# Side-chain changes in a minibinder against a CheW-like domain-containing protein

The target was a CheW-like domain-containing protein from Sphingomonadaceae, and the sequence used may be one domain of it. Its site comprised a strand near the N-terminus, a largely nonpolar surface formed by several other strands, and loops toward the C-terminus.

Target sequence: MLNENSHSLRPVTLKVAAVHGMVLDVDGKPCEVPWAAVHGISAGRVLMANDVWHLALAADIEIISDVRLAIVTEADRIWAPFTQILPKIFPQVPRVTVWGPQALTTPAPLSLYDRDDRASDGGEPFGAGRRLQ

Starting minibinder, 94 residues: MSEETRRKLERIARTLEHLKDLGIEVEPRVAEEDGVEWVVLDVRSGDREVELSLRREGDELVWFLEMSPEDARRITAQDLLRLYFIARAAYAIL

The two are predicted to dock like this:
């Protein structure tokens, strides 16, 4: 159990994805956030109701002085607008048809964008003990 | 804690045991606050620890994370997907 100084974090909800930025629902309040605030984007699969695998995208986003986390799945209405705009904003992020098959077959999440190349700084995500070939 | 809840926690632990191959340890437990029962997953990887709290509310997964301020500063989208995968797997058993 973490001590009383622990930080509680509820993921934020992506409501709008447009060329000029995003609107996030942050604890019930709309918040306009520029794409420059995005630190990373990762793709993966999640098991949803009915034991159906869905593609998912997550982003870590700086909002004021905090890093907040958003997750969007294929079940969300924002999925298509979000996946379509990402390659326009981040040239290294391909269309979902390119990364989707790999994300569905690979248990580990795929990093699609990392603004500061954080993986090379030695700060590994959960499961850092695995070796990629 | 009820016998049904105990069995569910044991199933969650067994289902997620394979994550040790990825360096991730998950220990489920129950916590109660103001009469509300939460399933809490203590997720550990290396020197990092996250408490993942979840409960079923109708057909919805209600969940949140708790971690040290240092870990909160380091958490990434990749971490979120792994934690969400764990949360969904546990939720499927509840």
């Amino acid at each position: 159990m973490l001590n009383e100084n622990s930080h509680s974090l509820r993921p934020v909800t992506l409501k709008v994805a447009a060329v000029h930025g995003m609107v996030l629902d942050v604890d019930g309040k709309p918040c306009e956030v520029p794409w420059a605030a995005v630190h990373g984007i990762s793709a993966g699969r999640v098991l949803m109701a009915n034991d159906v695998w869905h593609l998912a995208l997550a982003a870590d986003i700086e909002i004021i002085s905090d890093v907040r986390l958003a997750i969007v799945t294929e079940a969300d209405r924002i999925w298509a607008p979000f996946t379509q705009i990402l390659p326009k904003i981040f040239p290294q992020v391909p269309r979902v048809t390119v990364w989707g098959p790999q994300a569905l077959t690979t248990p580990a999440p795929l990093s699609l964008y990392d603004r500061d190349d954080r993986a090379s700084d030695g700060g590994e995500p959960f499961g850092a003990g695995r070796r990629l070939q | 804690m009820s016998e049904e809840t105990r069995r569910k926690l044991e199933r969650i632990a067994r289902t997620l045991e394979h994550l040790k191959d990825l360096g991730i340890e998950v220990e489920p437990r129950v916590a109660e606050e103001d009469g509300v029962e939460w399933v809490v997953l203590d997720v550990r990887s290396g020197d990092r620890e996250v408490e993942l709290s979840l409960r079923r509310e109708g057909d919805e997964l209600v969940w949140f994370l708790e971690m040290s301020p240092e870990d909160a500063r380091r958490i990434t989208a990749q971490d979120l997907l792994r934690l969400y995968f764990i949360a969904r797997a546990a939720y499927a058993i509840l």

All structures and binding effects described here came from prediction, not measurement. Each trial altered the baseline, meaning the best design up to that point.

1. The A77→S variant was predicted to bind the target better. In the binder's third helix, alanine had rested against target A58 and A59 and made a backbone hydrogen bond to D60. Serine kept these contacts and added hydrogen bonds to target S42, including its backbone. A small hydroxyl probably helped by reaching a polar partner without crowding its neighbours. This variant became the baseline.

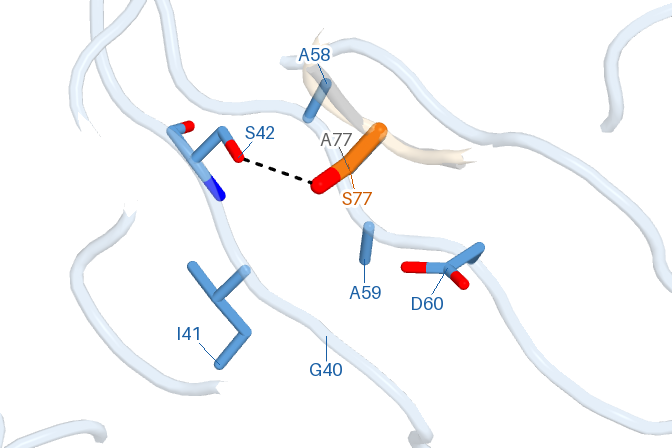
A77→S near target S42, A58, A59 and D60, with the old side chain in gray, the new one in orange and target residues in blue. In every panel, a dashed line is a polar contact in that particular model; the text follows the consensus of the predictions, so the two can differ.

2. Under S45→M, predicted binding was far worse. Serine, on the binder's second strand, had lain against target P125 and F126, whereas methionine found no lasting partner. The binder shifted, and its V43, R48 and V50 all lost touch with target F126. Disruption of that cluster may explain the size of the loss. Serine stayed.

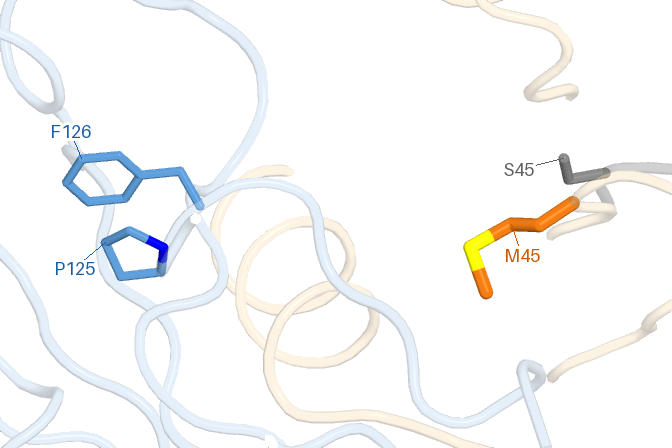
S45→M beside target P125 and F126.

3. After W63→M and L65→Q together, the binder showed a large loss in computed affinity. On its fourth strand, tryptophan had contacted target P11 and I71, while leucine paired backbone to backbone with target L9. The variant could not be placed reliably on the target and was dropped. Reducing the strand's nonpolar surface may have undermined the pairing, but neither change could be blamed alone.

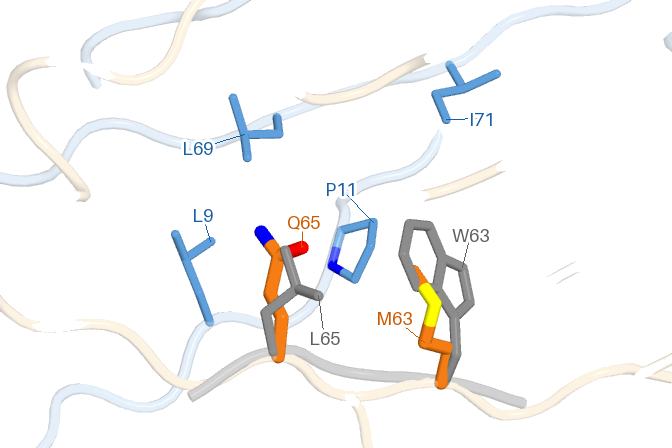
W63→M and L65→Q, overlaid on the earlier design's pose, with target L9, P11, L69 and I71.

4. Modelled binding by the Y84→E variant trailed far behind that of the baseline. Tyrosine had extended from the third helix onto target V46 and I71, and with glutamate no dependable binding arrangement emerged. A charged carboxylate is costly to shield from water and was probably a poor substitute for a ring on this hydrophobic patch. Tyrosine was retained.

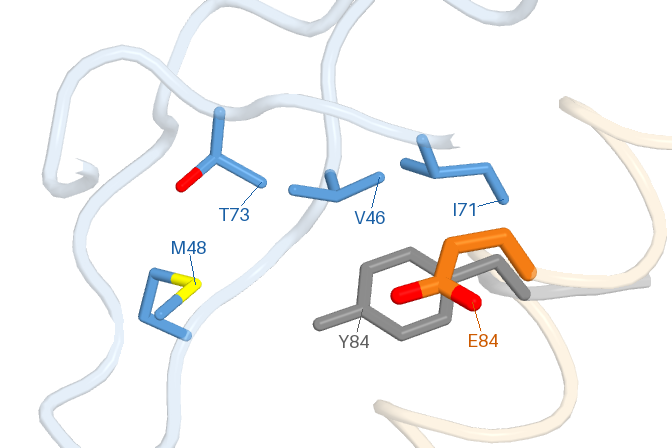
Y84→E with target V46, M48, I71 and T73.

5. The variant combining R48→N and S77→Y was predicted to bind far worse. Arginine, on the third strand, had leaned on target F126, and serine had hydrogen-bonded to target S42. The new complex was too uncertain for its contacts to be read. Tyrosine may have been too large for a space that accepted alanine and serine, though losing arginine could also have mattered. Both changes were discarded.

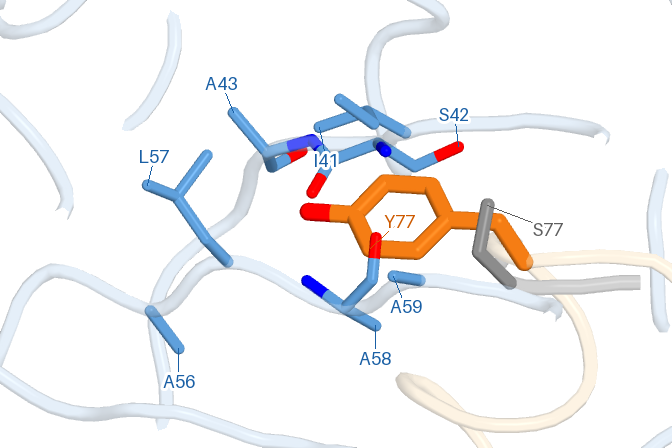
S77→Y, superimposed on the earlier design's pose, near target S42, A43, A58 and A59.

6. Under S68→T and L80→G, computed binding was far better. Binder loop residue 68 only grazed target L2 and H7, before and after. In the third helix, leucine had pressed against target A58, L69, A70 and I71, while glycine merely brushed L69 and I71. Elsewhere, binder E49 and R82 gained hydrogen bonds to the backbones of target M1 and F126, respectively, and binder I75 met target V67, although binder E51 lost its hydrogen bond to target L2. Glycine usually destabilizes helices, but removing bulk may have let the surrounding interface settle. Neither change was tested alone, and both entered the baseline.

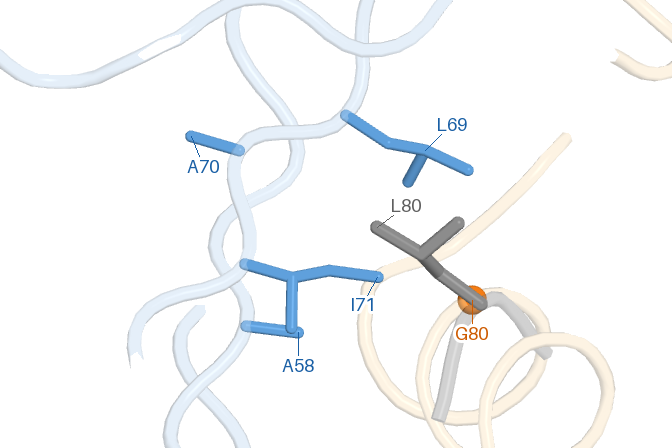
L80→G facing target A58, L69, A70 and I71.

7. After V62→E, predicted affinity was roughly level with the baseline. Valine, on the fourth strand, had made no consistent contact with the target. Glutamate formed a salt bridge with target R10, while binder E49 lost its hydrogen bond to target M1. The two effects may have cancelled, or the charge pair may have gained little over interacting with water. Valine stayed.

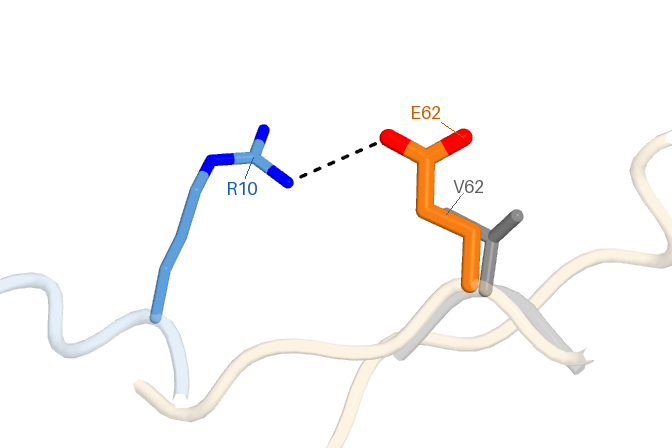
V62→E next to target R10.

8. Predicted binding by the F85→Q variant surpassed that of the baseline. Phenylalanine, in the third helix, had sat against target W53. Glutamine instead hydrogen-bonded to the backbones of target R45 and P107, suggesting that an amide suited the available main-chain groups better than a ring did. Binder S45 and R48 also gained contact with target P125, and binder S77 with target D60, while binder L81 and Y84 parted from target A56 and T73, respectively. The change was carried forward.

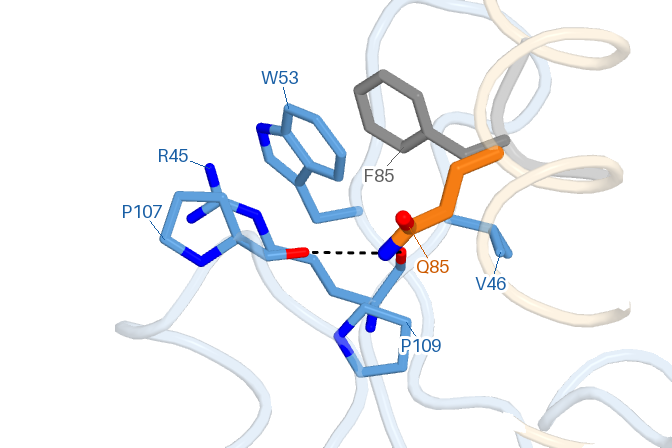
F85→Q among target R45, W53, P107 and P109.

9. The R82→S variant was expected to bind much more weakly. From the third helix, arginine had touched target P109 and F126 and hydrogen-bonded to the F126 backbone. Serine reached only P109, and the binder moved. New contacts, including a salt bridge from binder E60 to target R10, came with losses at binder E51, W63 and F64. Arginine's length and polar tip probably helped hold the target loop, and it was kept.

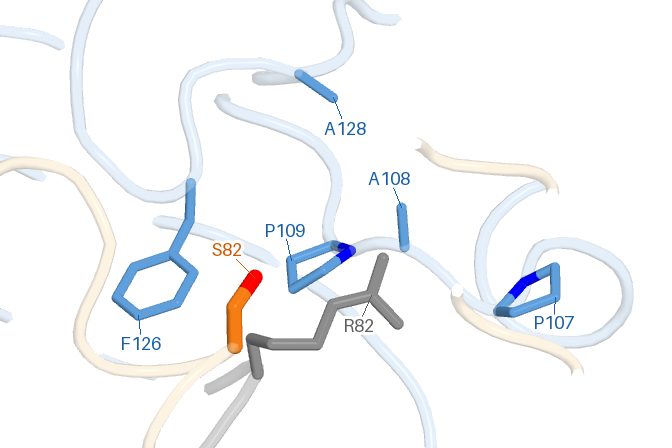
R82→S with target P107, P109 and F126.

10. Under M67→L, modelled binding was essentially unaffected. Both residues, on the fourth strand, paired with the backbone of target H7 and rested on target L9. One medium-sized hydrophobic side chain apparently served as well as the other, and the baseline stood.

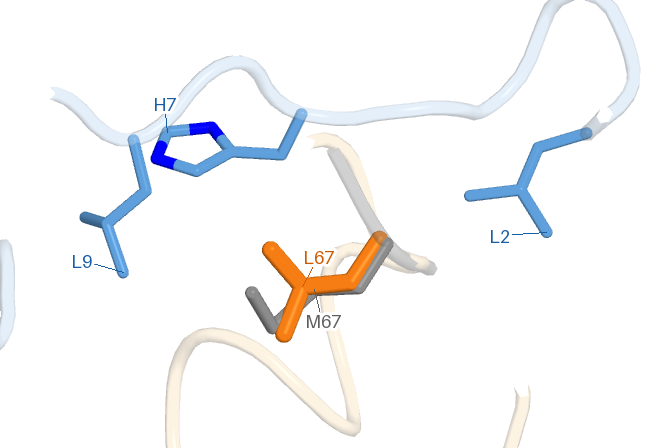
M67→L alongside target L2, H7 and L9.

11. After S45→F, the binder showed about the same computed affinity as the baseline. Serine had contacted target P125 and F126 and hydrogen-bonded to the P125 backbone. Phenylalanine lay against target E124 and F126 instead, and binder Q78 gained contact with target G129. New packing may have offset the lost bond. Since this large ring was tolerated, size alone could not explain the result with methionine. Serine remained.

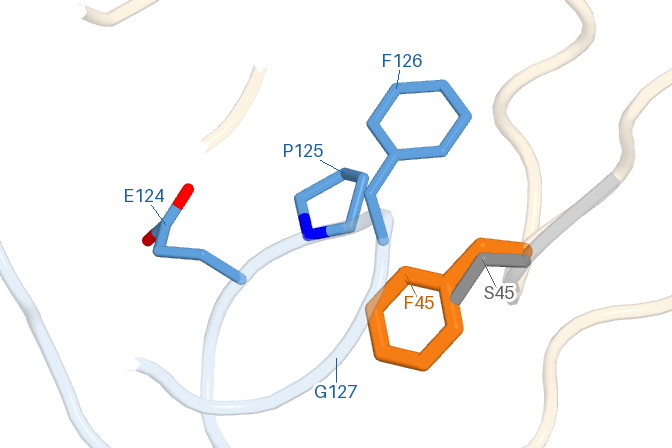
S45→F beside target E124, P125, F126 and G127.

12. Predicted binding by the L65→V variant resembled that of the baseline. Valine preserved the backbone hydrogen bond with target L9, although neither it nor binder M67 still nestled against that residue. Strand pairing, which valine suits well, seemed to matter more here than the exact side-chain fit. The change was not adopted.

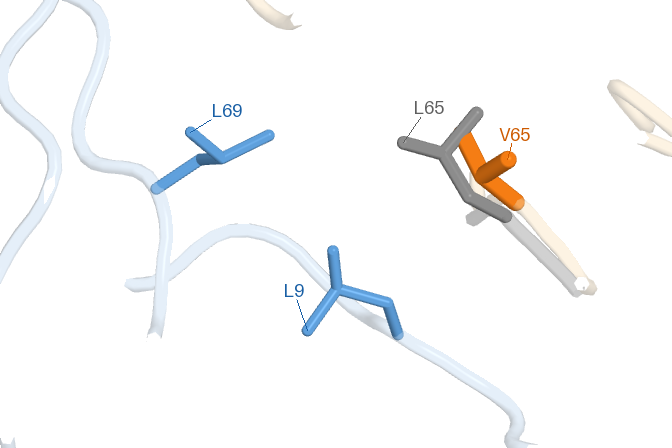
L65→V near target L9 and L69.

13. The E51→R variant brought no clear gain or loss in predicted binding. Either side chain, on the third strand, touched target L2, and binder I75 picked up a contact with target L9. Tolerance of a charge reversal suggested that charge mattered little beside this nonpolar partner. Glutamate stayed.

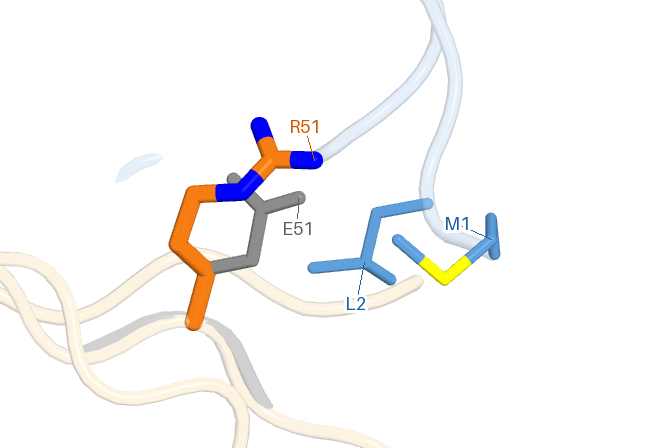
E51→R with target M1 and L2.

14. Under T68→M, computed binding hardly changed. Threonine had only skimmed target L2 and H7. Methionine reached target N3 and S6, while binder M67 lost its packing against target L9. Laying a hydrophobic chain on polar residues probably offered little in return, and threonine was retained.

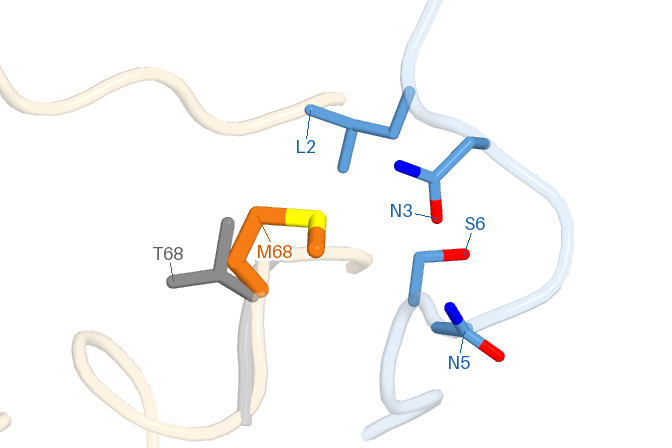
T68→M near target L2, N3, N5 and S6.

15. After Q78→H, expected affinity was on a par with the baseline. Histidine, in the third helix, kept the backbone hydrogen bond to target S42 and the packing against target P109. It gave up glutamine's hydrogen bonds to the backbones of target P109 and R130, and touched target G129 in place of S111. Those side-chain bonds therefore appeared replaceable, but glutamine stayed.

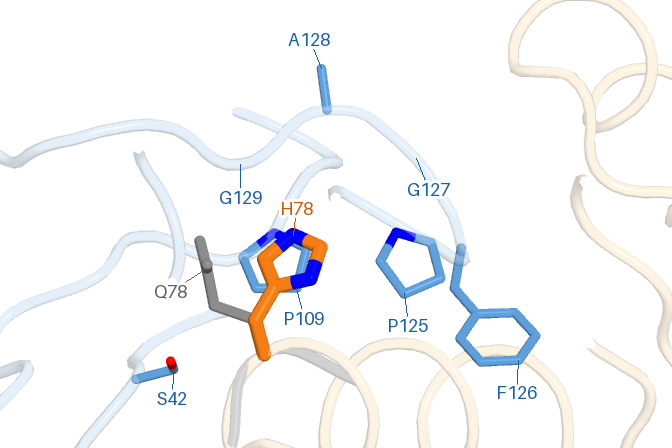
Q78→H among target S42, P109, F126 and G129.

16. Modelled binding by the R44→M variant was close to that of the baseline. Arginine, on the second strand, had made only glancing contact with target F126, and methionine had no persistent partner. The position seemed peripheral to the interface, and the change was set aside.

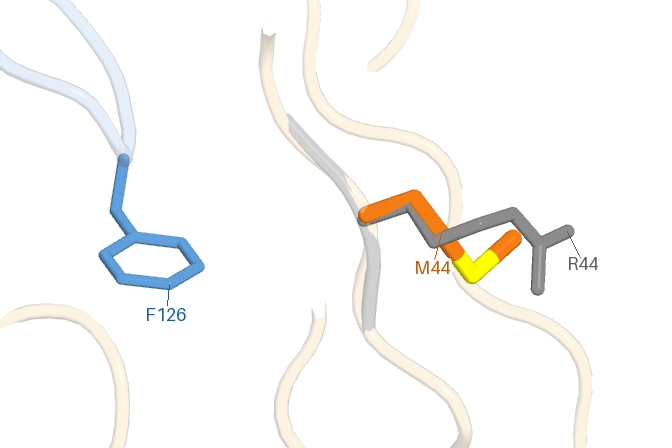
R44→M near target F126.

The best design overall was the one from trial 8, carrying S68→T, A77→S, L80→G and F85→Q. It was predicted to bind far better than the starting design, and its interface was modelled with confidence.

Final sequence: MSEETRRKLERIARTLEHLKDLGIEVEPRVAEEDGVEWVVLDVRSGDREVELSLRREGDELVWFLEMTPEDARRITSQDGLRLYQIARAAYAIL

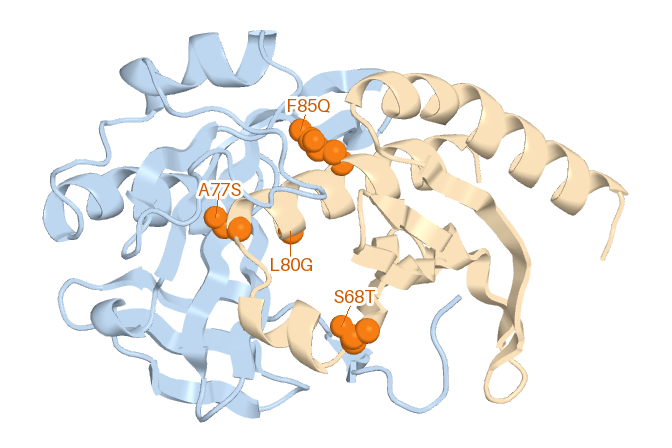
The final complex, with the target in pale blue, the binder in pale orange and side chains that differ from the start as orange spheres.

Against this target, the predictions favor an interface centred on the binder's third helix. They favor a small hydroxyl at 77 for target S42, a long arginine at 82 for target P109 and F126, an aromatic ring at 84 over target V46 and I71, and an amide at 85 for the backbones of target R45 and P107. Glycine at 80 is favored together with threonine at 68, their separate contributions being unknown.

Around that helix, the models favor pairing the fourth strand with target H7 and L9, keeping hydrophobic side chains at binder 63, 65 and 67, and gathering binder V43, S45, R48 and V50 around target F126. They disfavor methionine at 45, serine at 82 and glutamate at 84, as well as W63→M with L65→Q and R48→N with S77→Y. Extra contacts from binder 62 and 68 brought no predicted benefit.